Q: What are the starting sequences, and how does the binder sit?

A: The target is a transcriptional regulator of the AsnC family: MAKVEYNLDQIDLQILRIMQDNARTNNADIARELGMAPSAILERVKKLEQKNIILQYNAKINPAAVDQKLLSFIFIKANDIIGEQGVGILLAEIPEVQEVHDIAGDDGYLIKVRTNDSSGLVDLMRNTFSKIDGIISTRTTIVLQTVKEEQKVVIPE

The starting design is a 63-residue minibinder: GKSLKEVTEALLEVAEELGGLEQAVPPSPNASPERKAQAERVAKEVEARNAEEIEELKKLLAQ

Predicted starting complex, target first:
Amino acid sequence: MAKVEYNLDQIDLQILRIMQDNARTNNADIARELGMAPSAILERVKKLEQKNIILQYNAKINPAAVDQKLLSFIFIKANDIIGEQGVGILLAEIPEVQEVHDIAGDDGYLIKVRTNDSSGLVDLMRNTFSKIDGIISTRTTIVLQTVKEEQKVVIPE
Amino acid sequence: GKSLKEVTEALLEVAEELGGLEQAVPPSPNASPERKAQAERVAKEVEARNAEEIEELKKLLAQ
Repeated sequence: MAKVEYNLDQIDLQILRIMQDNARTNNADIARELGMAPSAILERVKKLEQKNIILQYNAKINPAAVDQKLLSFIFIKANDIIGEQGVGILLAEIPEVQEVHDIAGDDGYLIKVRTNDSSGLVDLMRNTFSKIDGIISTRTTIVLQTVKEEQKVVIPE
Repeated sequence: GKSLKEVTEALLEVAEELGGLEQAVPPSPNASPERKAQAERVAKEVEARNAEEIEELKKLLAQ
């Protein structure tokens, strides 16, 4: 199968850097920074969205402000064959689960979970994870402190 | 951030409620004999590791 190539030029990369730093930057301000017409920036941003290079626009919310105070990572051992995503899809449907990764080794999946506190985590384990037949076992690690949690990706020069 | 004592208390709270920080998921009634045998092995291994971890957490809090 042929690989997907996105064919980004230097202007596209600069737009992505500006928008990743502050997605509320309007086209006129981007145009001014790059020395281009606002209509040219609009056209490029529209194409970046249509090509699924810009996937979505989201606010980053402080979890503590909404009482989501416990961050945990859970290793999921599952019966899935590598490359089949039955358990992973079920895990991804759980609202408290922010990330689901099919990982190398014997563990199966690594998931990122936020709950309000330890009782919320216990409830999730008892009422949700226990009901997924493909899961063999789980191992939970509670996060002491988040030093860095970043959605930005490095954009090459 | 949380102190070491606060984290140890939180870990112990979760561990005591669940029987440990690892969970063995029981097989469905219709699971294959192979899956049922796996579940038995996993449950025993998990129980042993959980017991050791809970004792270590209790020792840390006692100091």

Its first helix lays Val7, Leu11, Val14 and Leu18 across a hydrophobic surface that includes target Leu144, Ile142, Leu121, Val122 and Met125. Binder Leu21, Gln23 and Val25 form backbone hydrogen bonds with target Thr140, Thr138 and Ile136, and the second helix covers that same Ile136. All structures and binding effects here are computed and would need testing at the bench.

Q: Do asparagine in place of Leu11, isoleucine in place of Leu18 and tryptophan in place of Arg35 damage binding?

A: They do; predicted binding suffers, and the mutant has no reliable pose. In the parent, here the starting design, Leu11 touches target Ile142, Leu18 target Val122 and Met125, and Arg35 target Ile136. Polar asparagine may suit its greasy site poorly, but any of the three swaps could be responsible.

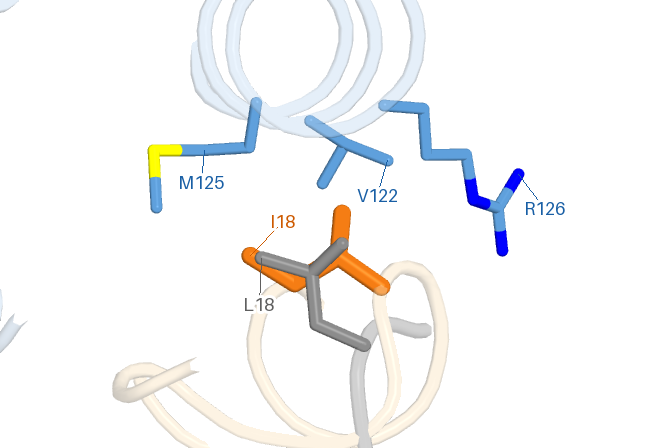
Isoleucine in place of Leu18, overlaid on the parent's pose near target Val122, Met125 and Arg126, with the old side chain gray, the new orange and the target blue. The close-ups each come from a single predicted structure, whose polar contacts are dashed; the discussion ignores those that don't recur across predictions.

Q: Leucine in place of Glu22 and phenylalanine in place of Val25: gain, loss or wash?

A: A predicted loss, with no dependable placement. Glu22 lies against target Arg139, and Val25 against target Ile135 and Ile136. An aromatic ring might be too bulky there, though its effect can't be separated from leucine's.

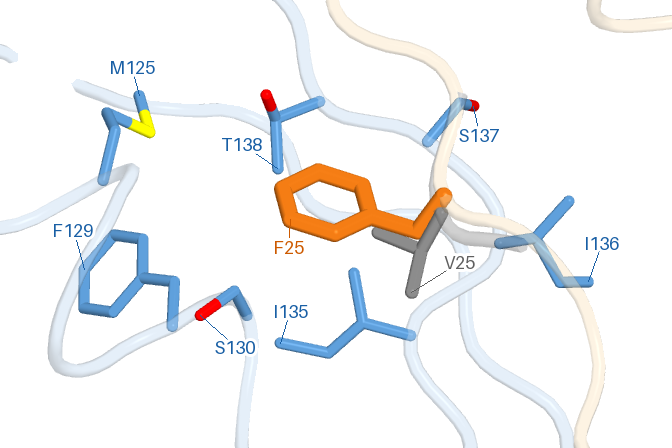
Phenylalanine in place of Val25, near target Ser130, Ile135 and Ile136.

Q: Would skipping glutamate in place of Lys2, leucine in place of Glu17 and threonine in place of Ala24 mean missing a better binder?

A: No; expected binding declines, and the pose is uncertain. Lys2 and Ala24 only graze the target, while Glu17 rests on target Val122 and has a backbone hydrogen bond involving target Arg126. Those contacts don't reveal the cause.

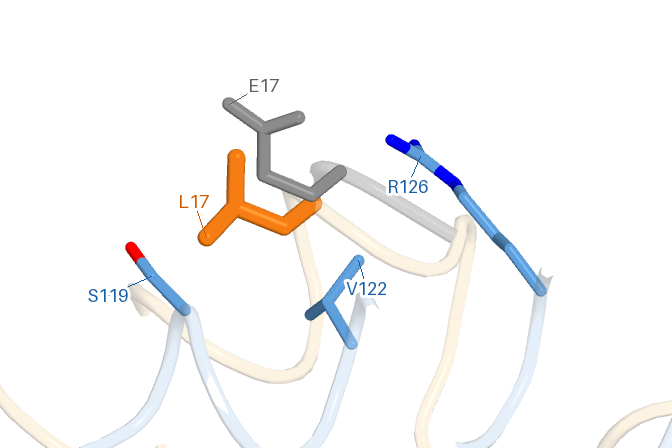
Leucine in place of Glu17, near target Val122 and Arg126.

Q: What do glutamine in place of Ala10 and isoleucine in place of Val25 do to affinity?

A: They raise it in the model, and this mutant becomes the parent. Gln10 brushes target Leu70, where alanine had no lasting contact. Ile25 keeps valine's packing and backbone bond and also reaches target Ser130. Its extra carbon may fill the site better while retaining the branched shape that strands favor.

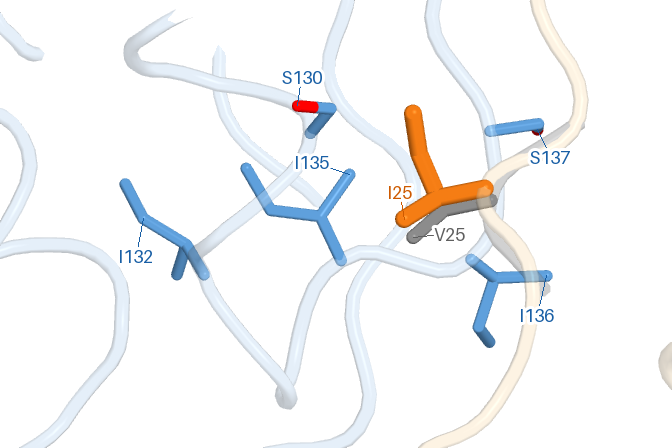
Isoleucine in place of Val25, near target Ser130, Ile135 and Ile136.

Q: How do glutamine in place of Ala24 and leucine in place of Val42 rate?

A: Harmful, the prediction suggests, and no convincing pose emerges. Ala24 skims target Ile136 and Ser137, and Val42 sits on that isoleucine. Both swaps add bulk around one target residue, so crowding is plausible.

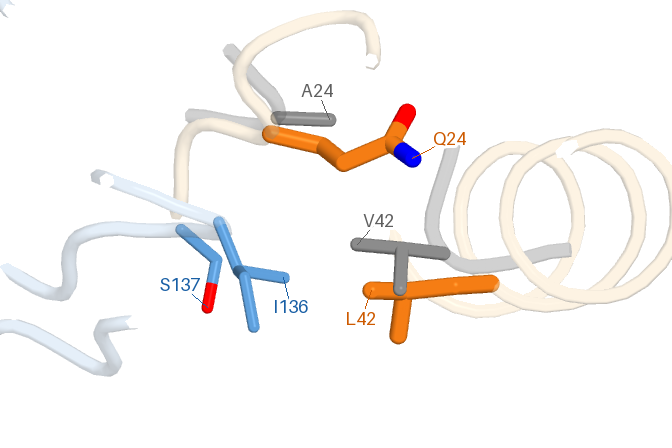
Leucine in place of Val42 and glutamine in place of Ala24, near target Ile136 and Ser137.

Q: How do isoleucine in place of Gln10, glutamine in place of Ala24 and valine in place of Gln38 affect recognition?

A: Predicted recognition suffers, again without a trustworthy pose. In the parent, Gln38 covers target Ile136 and hydrogen-bonds to target Asn79, a bond valine's side chain cannot make. Gln10 and Ala24 make only light contact. Glutamine at 24 recurs from the previous mutant, but never appears alone.

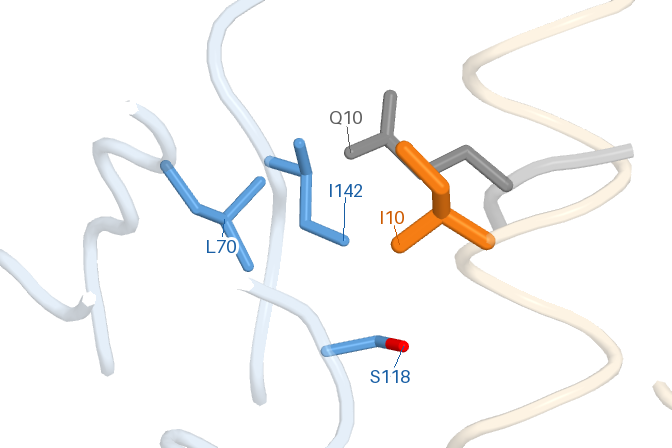
Isoleucine in place of Gln10, near target Leu70, Ser118 and Ile142.

Q: Is binding hurt by methionine in place of Lys2, serine in place of Glu22 and arginine in place of Lys58?

A: It isn't; modelled binding improves, and all three carry forward. Lys2 only grazed target Leu144, whereas the flexible, nonpolar Met2 settles on target Lys69 and Leu70. Ser22 has less contact with target Arg139 than glutamate had, and position 58 stays off the interface. Binder Gln23 leaves target Met125, but Gln10 gains hydrogen bonds to target Ser118 and contact with target Asp117, so the benefit may be partly indirect.

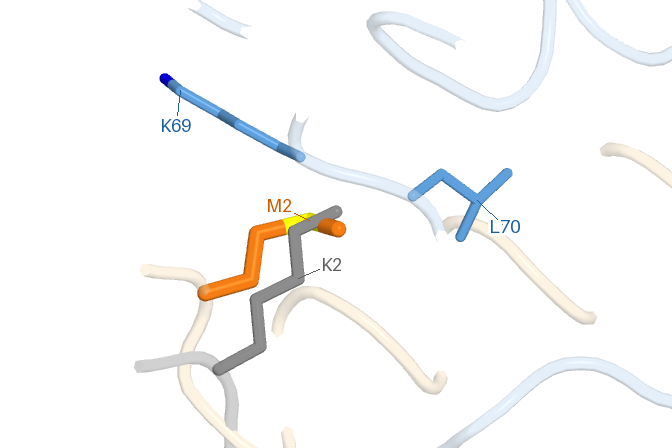
Methionine in place of Lys2, near target Lys69 and Leu70, with the old binder overlaid on the new pose.

Q: Methionine in place of Val7 and leucine in place of Gln10: gain, loss or wash?

A: A large predicted loss. Met7 still touches target Leu144, but Leu10 turns to that residue too, giving up glutamine's hydrogen bonds to target Ser118. Binder Met2 and Leu4 also lose their packing. The added hydrophobic contact apparently can't replace those anchors.

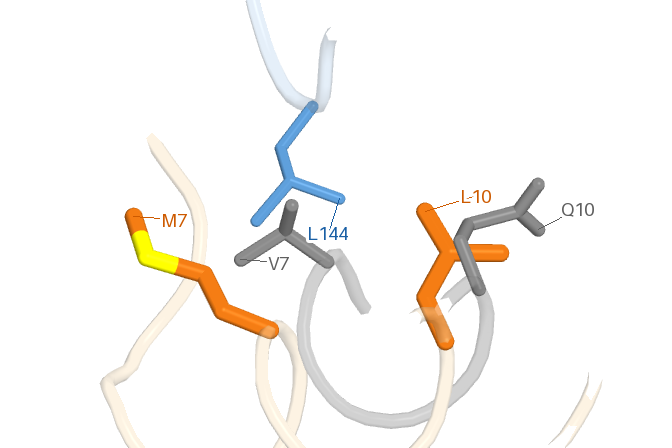
Leucine in place of Gln10 and methionine in place of Val7, near target Leu144, with the old binder overlaid on the new pose.

Q: Would I miss a better binder by omitting valine in place of Ile25 and arginine in place of Leu60?

A: No; computed binding declines. Valine keeps the backbone bond but no longer reaches target Ser130, and binder Gln10 loses target Asp117. Position 60 has no steady target contact either way. This fits a preference for isoleucine at 25, although arginine could be affecting the binder's own fold.

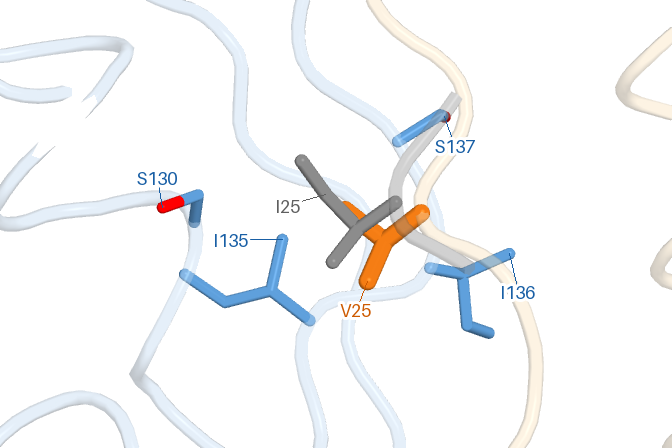
Valine in place of Ile25, near target Ser130, Ile135 and Ile136.

Q: Tell me what alanine in place of Leu11 and aspartate in place of Glu53 do to affinity.

A: They raise predicted affinity, giving a new parent. Ala11 still touches target Ile142, while Asp53 drops a faint contact with target Arg139. Binder Val14 gains target Val122 and Leu21 gains target Thr140, perhaps because a small nonpolar residue at 11 lets the helix settle. Ile25 loses target Ser130, so that contact seems dispensable.

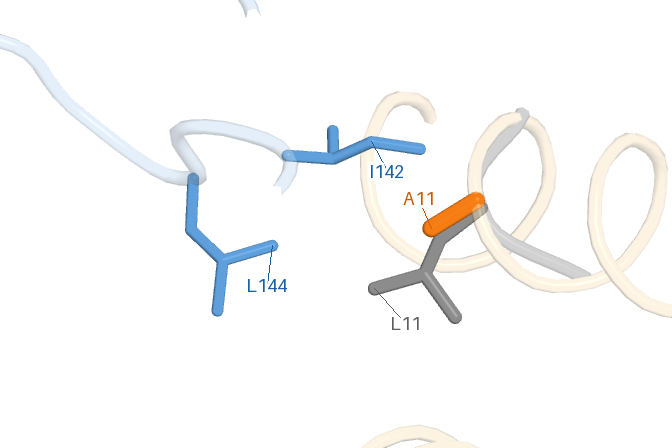
Alanine in place of Leu11, near target Ile142 and Leu144.

Q: Rate arginine in place of Val7 and glutamate in place of Gln10.

A: Most likely harmful, by the prediction. Arg7 stays on target Leu144. Glu10 keeps the bond to target Ser118's backbone but loses the one to its side chain, possibly because glutamate lacks glutamine's hydrogen-bond donor. Binder Met2 again comes off the target, and a new salt bridge from Asp53 to target Arg139 evidently doesn't compensate.

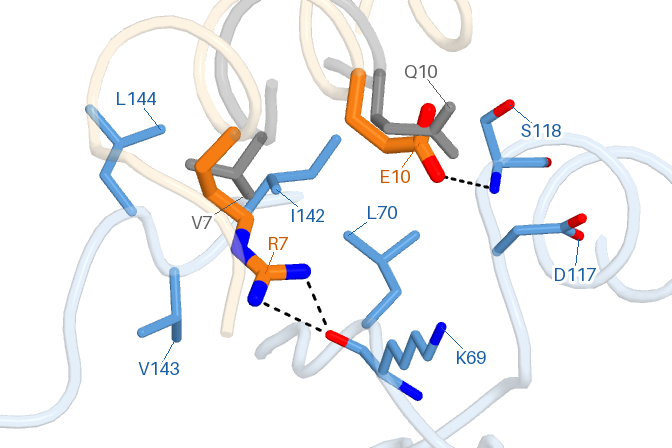
Arginine in place of Val7 and glutamate in place of Gln10, near target Ser118 and Leu144.

Q: What happens to recognition with asparagine in place of Glu13 and glutamate in place of Arg49?

A: It looks essentially the same in the model, so the parent stays. Arg49 put a positive charge beside target Arg139; Glu49 forms a salt bridge there, as does binder Asp53. However, the shorter Asn13 loses the hydrogen bond to target Ser118, and binder Val14 loses target Ile142. The effects may cancel.

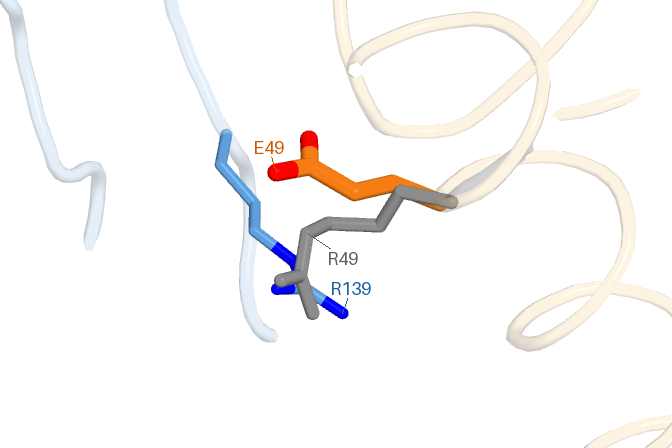
Glutamate in place of Arg49, beside target Arg139.

Q: Do tyrosine in place of Val7, threonine in place of Glu13 and isoleucine in place of Gln38 damage binding?

A: They do; predicted binding suffers badly. Tyr7 keeps target Leu144 and adds a hydrogen bond to target Lys69's backbone. But Thr13 and the unchanged Gln10 each lose a bond to target Ser118, Ile38 leaves target Ile136, and Met2 leaves target Leu70. Several anchors slip together, so no single swap takes the blame.

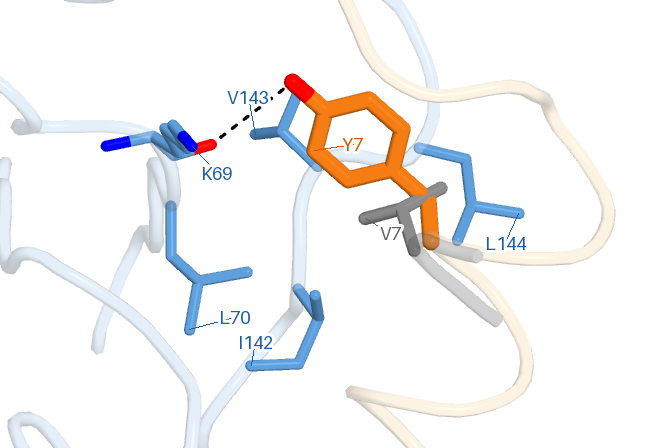
Tyrosine in place of Val7, near target Lys69, Leu70 and Leu144.

Q: Gain, loss or wash for arginine in place of Leu4, valine in place of Glu17 and valine in place of Ala48?

A: A computed wash, and the parent stays. Arg4 keeps contact with target Leu144, and position 48 remains off the interface. Val17 retains target Val122 but gives up the salt bridge and hydrogen bond with target Arg126, suggesting these aren't essential.

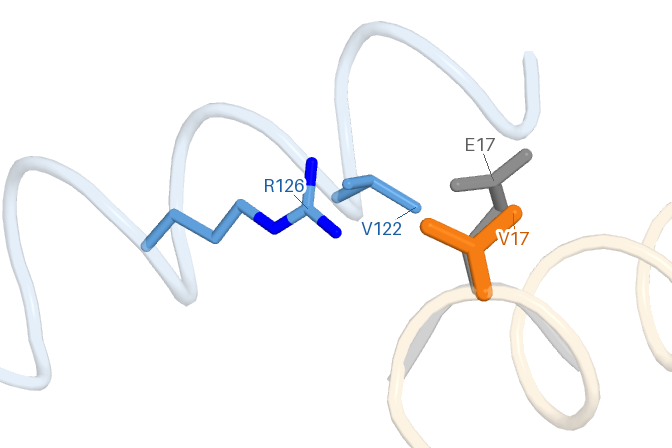
Valine in place of Glu17, near target Val122 and Arg126.

Q: Would passing over arginine in place of Leu4, leucine in place of Thr8 and alanine in place of Lys44 mean missing a better binder?

A: Yes; this mutant is expected to bind better and becomes the parent. Leu8 packs against target Leu144, which threonine only brushed, while Arg4 loosens its contact there. Position 44 makes no steady contact, and binder Leu21 loses its packing on target Thr140. Leucine meeting leucine is a plausible source of the gain, though it isn't isolated.

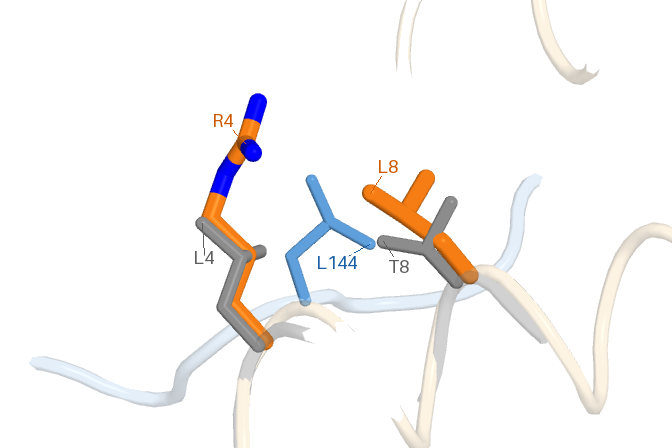
Arginine in place of Leu4 and leucine in place of Thr8, near target Leu144.

Q: What do methionine in place of Leu21 and histidine in place of Gln38 do to affinity?

A: They lower it, as modelled. Met21 keeps the backbone bond to target Thr140 and adds packing there and on target Ile142. But His38 scarcely reaches target Ile136, and binder Arg35 loses it too. Uncovering that isoleucine may outweigh the added packing.

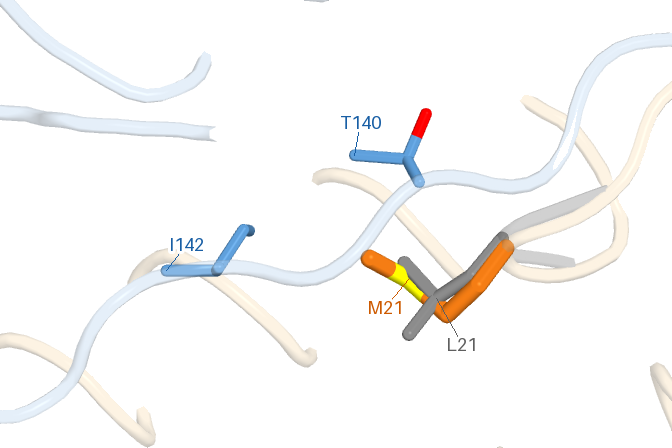
Methionine in place of Leu21, near target Thr140 and Ile142.

Q: Which design is best overall?

A: The parent that added Arg4, Leu8 and Ala44, which also carries Met2, Gln10, Ala11, Ser22, Ile25, Asp53 and Arg58. It has a confidently modelled interface and is predicted to bind far better than the start: GMSRKEVLEQALEVAEELGGLSQAIPPSPNASPERKAQAERVAAEVEARNAEDIEELRKLLAQ

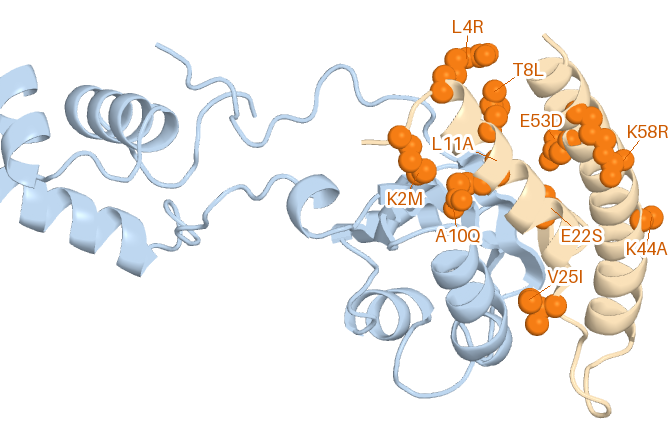
The whole final complex, with the target pale blue, the binder pale orange and side chains that differ from the start as orange spheres.

Q: What does this target want from a binder?

A: The predictions favor nonpolar side chains of the right size along the first helix: Val7 and Leu8 on target Leu144, a small Ala11 on target Ile142, and Val14 and Leu18 around target Val122. Met2 extends this to target Lys69 and Leu70, while target Ser118 suits polar partners, Gln10 and Glu13. Binder positions 21, 23 and 25 supply backbone pairing, with isoleucine preferred at 25, and Arg35, Gln38 and Val42 cover target Ile136.

They disfavor larger residues at 7 and 24 and replacing Gln10 or Gln38, though each such swap came with others. Mutants that add salt bridges to target Arg139 show no net predicted gain, so avoid trading established packing or the bonds to target Ser118 for them.